# Nanobody design review: a bacterial N-acetyltransferase domain-containing protein

Target, an N-acetyltransferase domain-containing protein: MKHSQFRASGVRLSVVSPDSPAAQYCLERYFEELAARFESGYDPALGISATPAELTPPQGYFVVATLDEEPIGCGALKCHAAHGEIKRMWVAKSARGLGLGARILLHLEDLARQRRLPLLRLETNKALTEAQALYRRHGFREVPAFNDEPYAQHWFEKALA

Starting nanobody: QVQLVESGGGLVQAGGSLRLSCTASGYISSIFRMAWYRQAPGKERELVAAISYYKDTKYADSVKGRFTISRDNTKNTVSLQMDSLKPEDTAVYYCNAATLDRETLGVESFWGQGTQVTVSS

Structure prediction before any mutation:
């Protein structure tokens, strides 16, 4: 049996304002999950932030996945001069196991290619093993740390050609 | 700004019970996480229990089965029922609330002033 009555084919991906209600809902769920998963707890003062401007075109993109107008996942792309940075990847529990993380990741990758960015980067926490598997399956390889994110233990890159 | 008002601390004998309460007030669209932390003299502040807007909970191992966290999303109140109290539970207990900071798209965290819980042997 699938994980829910929910069908992945009804899911729509959209670029939205990070200030939109759908984006705000996803960000709240993302941070709830971070706080729940991390062994030492989550101190927001220690994490690396991103402003709304940094996640708004053309500086970046915030993508929300919706089903029947309900936000069920998100991801963001922050555009640097020579690389894209993937941030804020989240999928609702009810929507896991249906390939939605991959769909969001590929959508962000398409946006980066449209921006002619030659490289994608991201970091993740060791406790988020599902995310690590997703990135490796999609051609990311692990690299030495490129930032000081205190909650990250794994850093990844993917060349876009 | 968000203000947190704590109540319910005090002195209790080992094996007894206390109920802590904390209400968040001020301009708040949503508090996605409320929690209780504690700090004993000479020790670092540690998480005791946390509860999400959707009622998902997490407990420190030292309090599992003895403490119960709950929240009322309408009143933005979090409570901690503390049963089977031990002298080791003696600490200042702090209420914590987390919201999304709209300017940084990160977490903004608010803390109460703390309430003393003392468990005598």
């Amino acid at each position: 049996m699938k994980h829910s009555q929910f069908r992945a084919s009804g899911v729509r991906l959209s670029v939205v304002s990070p200030d939109s209600p759908a984006a705000q809902y996803c960000l709240e769920r993302y941070f709830e999950e971070l706080a729940a998963r991390f062994e030492s707890g989550y101190d927001p003062a220690l994490g690396i932030s991103a402003t709304p401007a940094e996640l708004t075109p053309p500086q970046g993109y915030f993508v929300v996945a919706t089903l029947d107008e309900e936000p069920i996942g998100c991801g963001a792309l922050k555009c640097h001069a020579a690389h894209g940075e993937i941030k804020r990847m989240w999928v609702a529990k009810s929507a896991r196991g249906l390939g939605l993380g991959a769909r969001i990741l590929l959508h962000l990758e398409d946006l980066a290619r449209q921006r002619r960015l030659p490289l994608l980067r991201l970091e993740t926490n060791k406790a988020l093993t599902e995310a690590q598997a997703l990135y490796r399956r999609h051609g990311f390889r692990e690299v030495p740390a490129f930032n000081d994110e205190p909650y990250a233990q794994h850093w990844f890159e993917k060349a876009l050609a | 700004q968000v203000q947190l008002v704590e109540s319910g601390g005090g002195l209790v004998q080992a094996g007894g019970s206390l109920r802590l309460s904390c209400t968040a007030s001020g301009y708040i669209s949503s508090i996605f996480r409320m929690a209780w932390y504690r700090q004993a003299p000479g020790k670092e502040r540690e998480l005791v229990a946390a509860i999400s807007y959707y009622k998902d909970t997490k407990y420190a191992d030292s309090v599992k089965g003895r403490f119960t966290i709950s929240r009322d999303n309408t009143k933005n109140t979090v409570s901690l029922q503390m049963d089977s109290l031990k002298p080791e539970d003696t600490a200042v207990y702090y209420c914590n609330a987390a919201t999304l900071d709209r300017e940084t798209l990160g977490v903004e965290s608010f803390w109460g002033q703390g309430t003393q819980v003392t468990v005598s042997s």

Every structure and outcome here reflects a computational prediction of the interface, not a laboratory measurement.

## The target's Gln24–Glu32 helix

In silico, the Tyr53→Trp + Leu100→Thr variant's affinity falls far below that of the parent sequence, and no reliable pose emerges. Binder Tyr53, in CDR2 (numbering is sequential), only grazes target Glu32, whereas Leu100, in CDR3, rests against the target's Gln24, Leu27, Glu28 and Phe31. Threonine is shorter and more polar and may leave that patch uncovered, though the bulky tryptophan could also contribute.

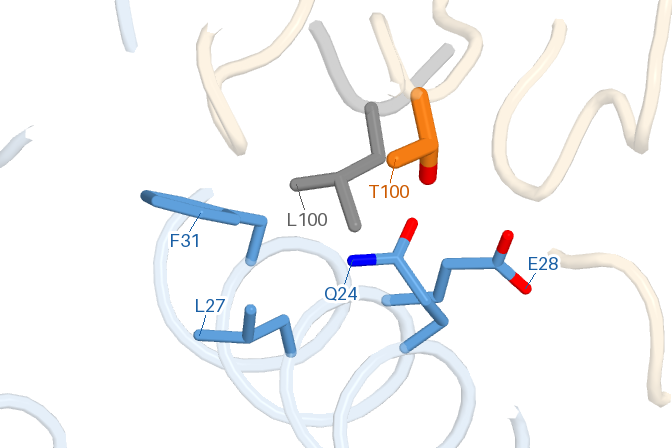
Leu100→Thr overlaid on the parent's pose near target Gln24, Leu27, Glu28 and Phe31, with the old side chain gray, the new one orange and target residues blue. Here and below, any dashes link polar atoms that lie close in one sampled model; the text counts only contacts that most of the models share.

The next mutation is Phe32→Leu, in CDR1. The predicted outcome is a steep decline in binding, with no dependable placement on the target. The parent's ring lies against target Glu28, Phe31 and Glu32. Leucine is also hydrophobic, so this site probably needs the size or flat face of the ring.

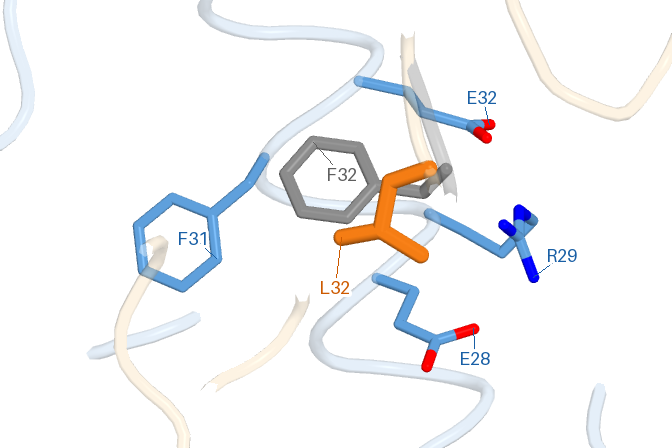
Phe32→Leu overlaid on the parent's pose near target Glu28, Arg29, Phe31 and Glu32.

With Leu100→His + Val107→Tyr, modelled binding weakens greatly and the pose becomes uncertain. Binder Leu100 and Val107 both contact target Phe31, and Val107 also meets Pro44. Larger, more polar rings may fit poorly on this nonpolar surface, but their effects cannot be separated.

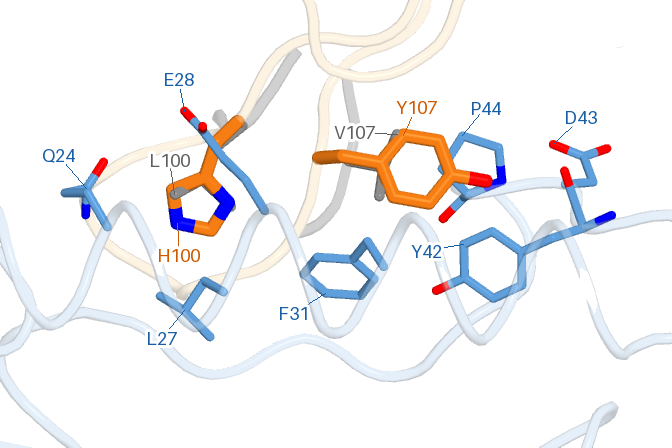
Leu100→His + Val107→Tyr overlaid on the parent's pose near target Gln24, Leu27, Glu28, Phe31, Tyr42, Asp43 and Pro44.

Carrying Ser52→Gly + Leu100→Trp, the computed complex appears far less stable than the parent's and lacks a credible pose. Glycine removes the CDR2 side chain that sits against target Glu32, while tryptophan may overfill the leucine's place on the helix.

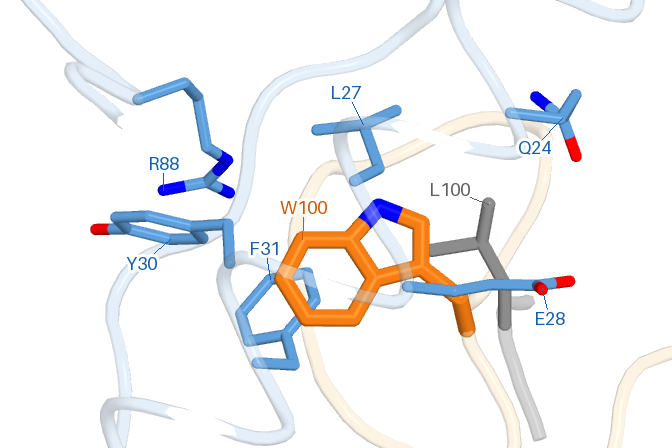
Leu100→Trp overlaid on the parent's pose near target Gln24, Leu27, Glu28, Tyr30, Phe31 and Arg88.

The expectation is that Ser30→His greatly strengthens binding. In CDR1, serine hardly reaches target Glu28, but histidine lies against it and forms a hydrogen bond. A longer donor side chain plausibly suits this carboxylate. Binder Arg102 also gains a hydrogen bond to target Gln24, although binder Asp56 draws near the similarly charged target Glu32. This variant becomes the parent sequence.

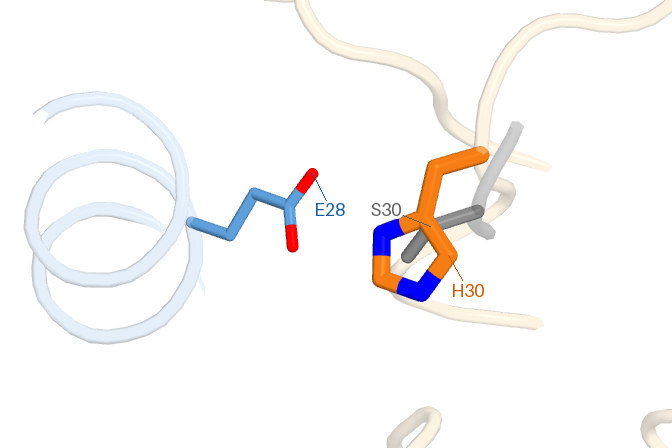
Ser30→His beside target Glu28.

## CDR3 and its neighbours in CDR1 and CDR2

In silico, the Thr104→Asn + Gly106→Ile variant's affinity drops far below the parent's. Binder Thr104 skims the target loop at Ser49, Ala50 and Thr51, and Gly106 brushes target Phe31. Such light contacts do not explain the decline, though replacing a flexible glycine with a branched residue could distort CDR3.

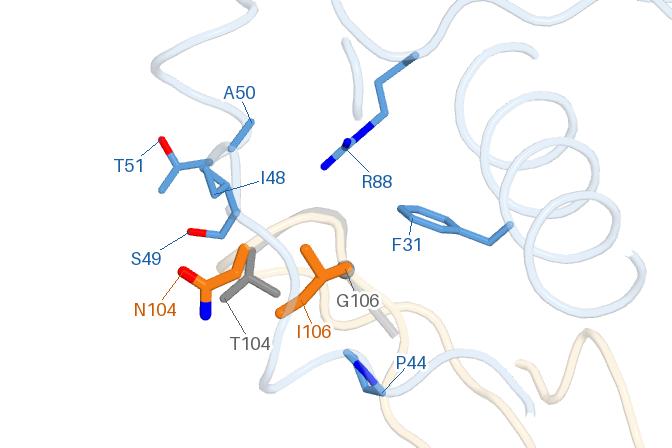
Thr104→Asn + Gly106→Ile near target Phe31, Pro44, Ile48, Ser49, Ala50, Thr51 and Arg88.

The binder next receives His30→Asn + Leu100→His. The predicted result is a large loss of binding, without a trustworthy pose. Asparagine can donate a hydrogen bond but may not reach target Glu28 as histidine does. Meanwhile, position 100 again presents a polar ring to target Leu27 and Phe31. Either could be responsible.

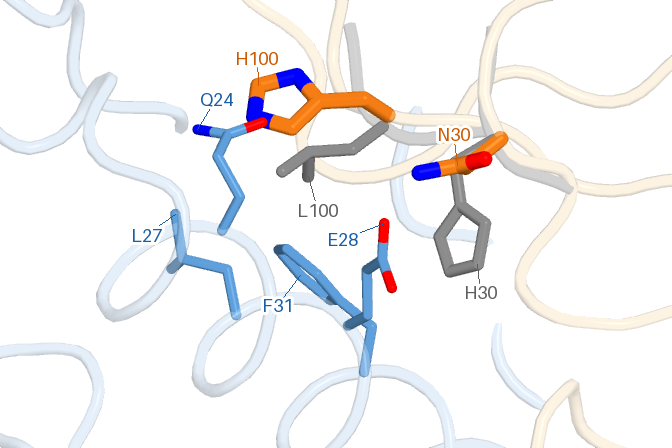
His30→Asn + Leu100→His overlaid on the parent's pose near target Gln24, Leu27, Glu28 and Phe31.

With Phe32→Leu + Tyr54→Arg + Glu103→His + Val107→Ile, predicted binding weakens sharply and the pose is unresolved. Phe32→Leu was already costly alone and may be sufficient here. Arginine also brings positive charge to where binder Tyr54 lies against target Tyr25 and Arg29. Little can be concluded about binder position 103, lightly touching target Thr51 and Pro52, or position 107, against Phe31 and Pro44.

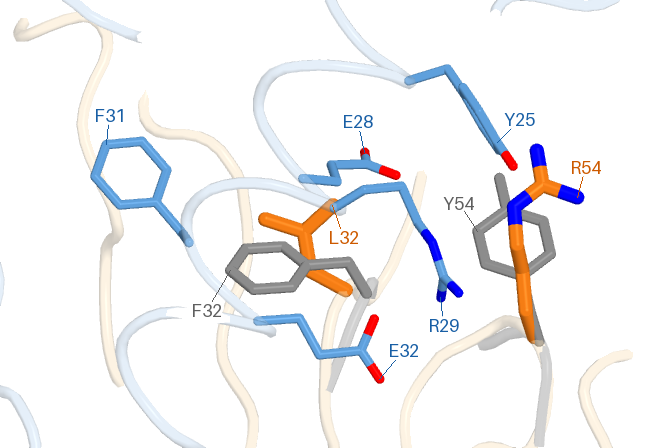
Phe32→Leu and Tyr54→Arg overlaid on the parent's pose near target Tyr25, Glu28, Arg29, Phe31 and Glu32.

## CDR2 and the target's Tyr25, Arg29 and Glu32

Carrying Ser52→Lys + Tyr54→Met, the modelled complex appears much less stable than the parent's and has no convincing pose. Lysine could in principle pair with target Glu32, but may be too long for the serine's space. Methionine gives up the ring resting on target Tyr25 and Arg29.

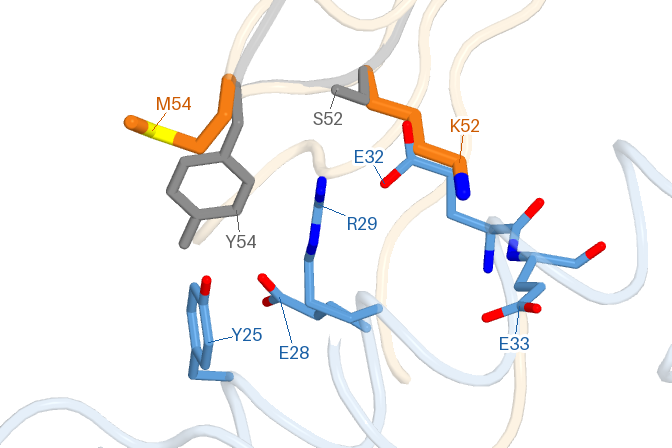
Ser52→Lys + Tyr54→Met overlaid on the parent's pose near target Tyr25, Glu28, Arg29, Glu32 and Glu33.

The prediction is that Ser52→Gly alone weakens binding. Serine's close contact with target Glu32 dwindles to a graze, which probably accounts for the cost. The decline is milder than when this mutation accompanied Leu100→Trp, suggesting that tryptophan added its own penalty, although the parent differed.

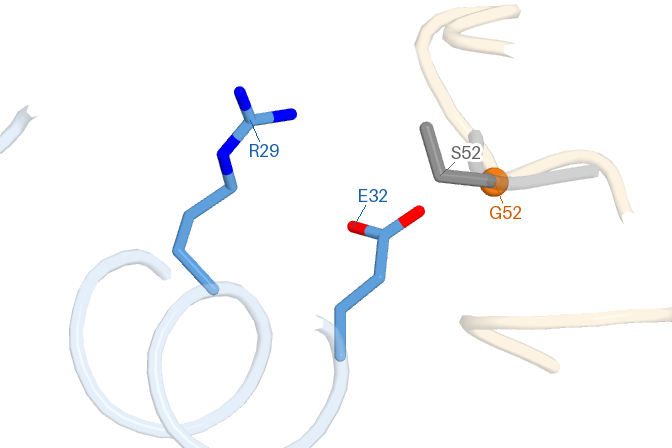
Ser52→Gly near target Arg29 and Glu32.

In silico, the Arg33→Tyr + Ser52→Gly + Tyr54→Phe + Ala98→Leu variant's affinity improves on the parent's. Binder Arg33 only brushed target Ala35, whereas tyrosine settles against both Ala35 and Glu32, perhaps compensating for the contact that Gly52 gives up. Phe54 stays on target Tyr25 and Arg29, and Leu98 just reaches Ala35.

The binder framework also engages a target loop: Tyr37 meets Ser40 and Gly41, and Arg45 hydrogen-bonds to the Ser40 backbone. Binder Asp56 loses both its salt bridge to target Arg29 and its unfavorable closeness to Glu32. No single mutation can take the credit, and all four pass into the parent sequence.

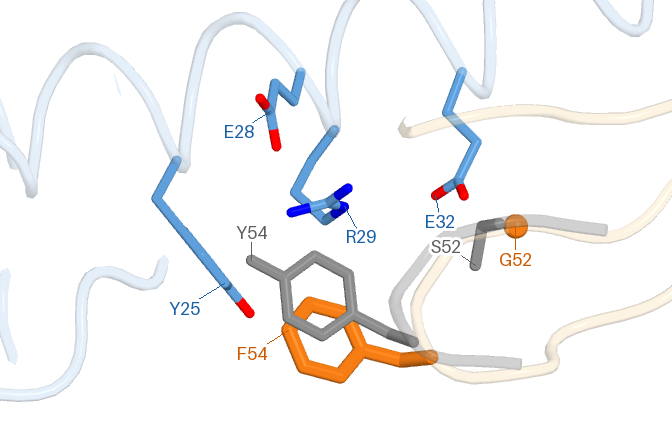
Ser52→Gly and Tyr54→Phe near target Tyr25, Glu28, Arg29 and Glu32.

The next variant introduces Tyr33→Thr + Gly52→Ser + Phe54→Tyr + Glu108→Arg. Predicted binding is essentially unchanged. Threonine keeps only a faint contact with target Glu32, and Ser52 lightly touches Arg29 and Glu32. Either ring at binder position 54 covers target Tyr25 and Arg29, and position 108 stays marginal to Pro44. The salt bridge from binder Asp56 to target Arg29 returns, possibly offsetting the lost packing. The parent is retained.

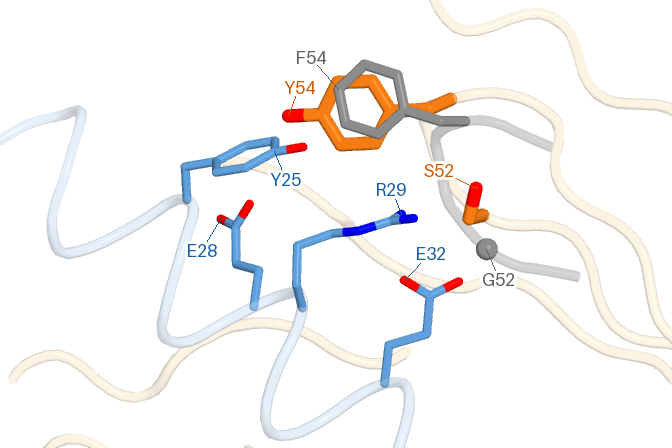
Gly52→Ser and Phe54→Tyr near target Tyr25, Glu28, Arg29 and Glu32.

## The helix face and the surrounding loops

With Leu100→Phe, computed binding weakens. The ring still contacts target Gln24, Leu27, Glu28 and Phe31, but binder Leu105 loses a backbone hydrogen bond to target Arg88, and binder Asp56 again approaches target Glu32. The larger side chain may nudge the binder out of position, suggesting that shape matters here as well as hydrophobicity.

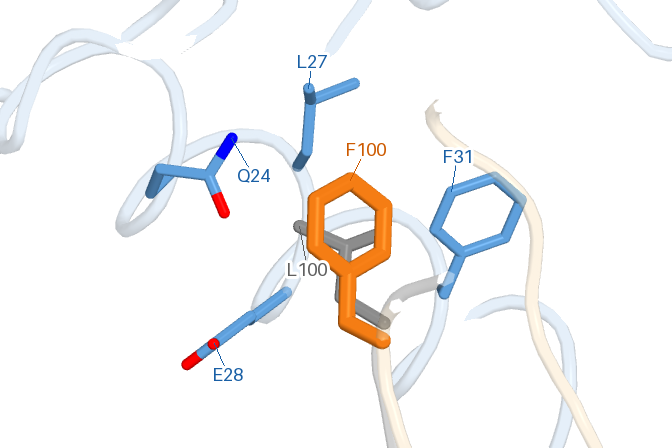
Leu100→Phe near target Gln24, Leu27, Glu28 and Phe31.

Carrying Tyr33→Asp + Phe54→Trp, the predicted complex appears far less stable than the parent's, with no well-defined pose. Aspartate replaces a ring lying on target Glu32 and Ala35 with a charge that Glu32 should repel. Tryptophan may also be too large beside target Tyr25 and Arg29. Since threonine was tolerated at position 33 in another combination, losing that ring seems an incomplete explanation.

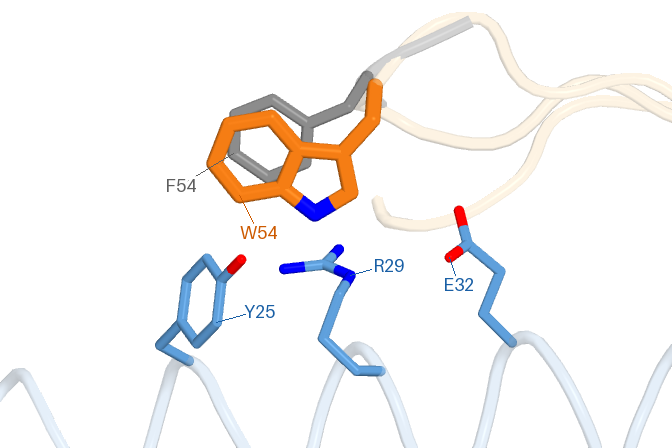
Phe54→Trp overlaid on the parent's pose near target Tyr25, Arg29 and Glu32.

The expectation is that Arg102→Ser leaves binding about the same. Arginine lies against target Gln24 and hydrogen-bonds to it, while serine only skims Asp19 and Gln24. The backbone bond from binder Leu105 to target Arg88 also disappears, so its loss alone is unlikely to explain the Leu100→Phe result. The parent keeps Arg102.

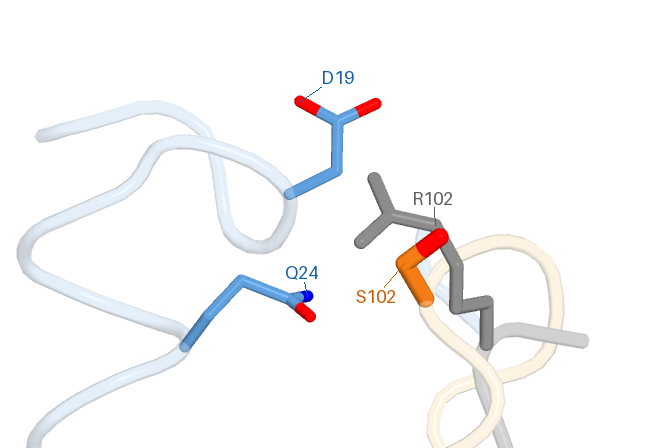
Arg102→Ser near target Asp19 and Gln24.

In silico, the Ser29→Gly + Glu103→Arg variant's affinity rises above the parent's. Binder position 29 has no consistent target contact before or after. Glu103 grazed target Thr51 and Pro52, and arginine grazes only Pro52. Binder Arg102 loses its hydrogen bond to target Gln24, and binder Glu46 and Asp56 approach target Glu39 and Glu32, respectively. These contacts do not explain the gain; added CDR1 flexibility or a more positive charge facing an acidic surface might. Both mutations are kept.

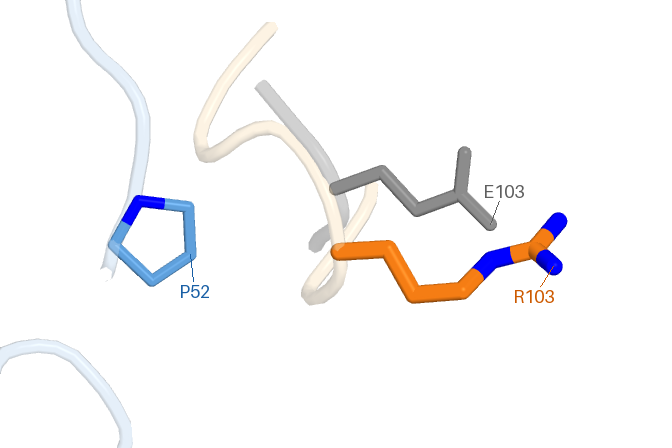
Glu103→Arg beside target Pro52.

## The interface as a whole

This last variant is the best overall, with a confidently modelled interface and far stronger predicted binding than the starting nanobody. It carries Ser29→Gly + Ser30→His + Arg33→Tyr + Ser52→Gly + Tyr54→Phe + Ala98→Leu + Glu103→Arg.

Final nanobody: QVQLVESGGGLVQAGGSLRLSCTASGYIGHIFYMAWYRQAPGKERELVAAIGYFKDTKYADSVKGRFTISRDNTKNTVSLQMDSLKPEDTAVYYCNALTLDRRTLGVESFWGQGTQVTVSS

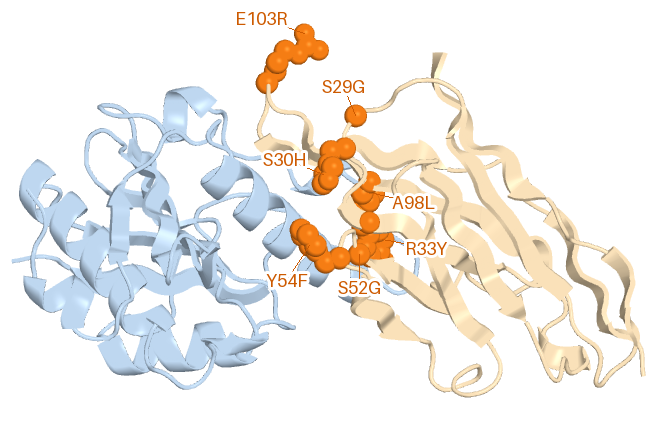
The whole final complex, with the target pale blue, the binder pale orange and side chains that differ from the start as orange spheres.

The predictions favor close-fitting coverage of the target helix around Leu27, Glu28 and Phe31. Single mutations support phenylalanine at binder position 32, leucine at 100 and histidine at 30, where it hydrogen-bonds to target Glu28. Evidence from combinations favors phenylalanine or tyrosine at binder position 54, against target Tyr25, and a small residue at 52. Tyr33 covers target Glu32, Ala35 and Ala36, though it appears replaceable.

Around this core, the modelled binder's nonpolar Leu105 meets target Pro18, Leu27, Thr51 and Pro52, while Val107 meets Phe31, Tyr42 and Pro44. Binder Asp56 pairs with target Arg29, binder Lys58 bonds to the Ala36 backbone, and the framework lines the target's Glu39–Gly41 loop. Binder position 102 appears to tolerate a much smaller side chain.

The predictions argue against swapping the ring at binder position 32 for leucine or enlarging Leu100. With less certainty, because they were tried only in combinations, they also disfavor polar residues at 100, an acid at 33, lysine at 52, non-aromatic or oversized residues at 54, and changing Thr104 and Gly106 together.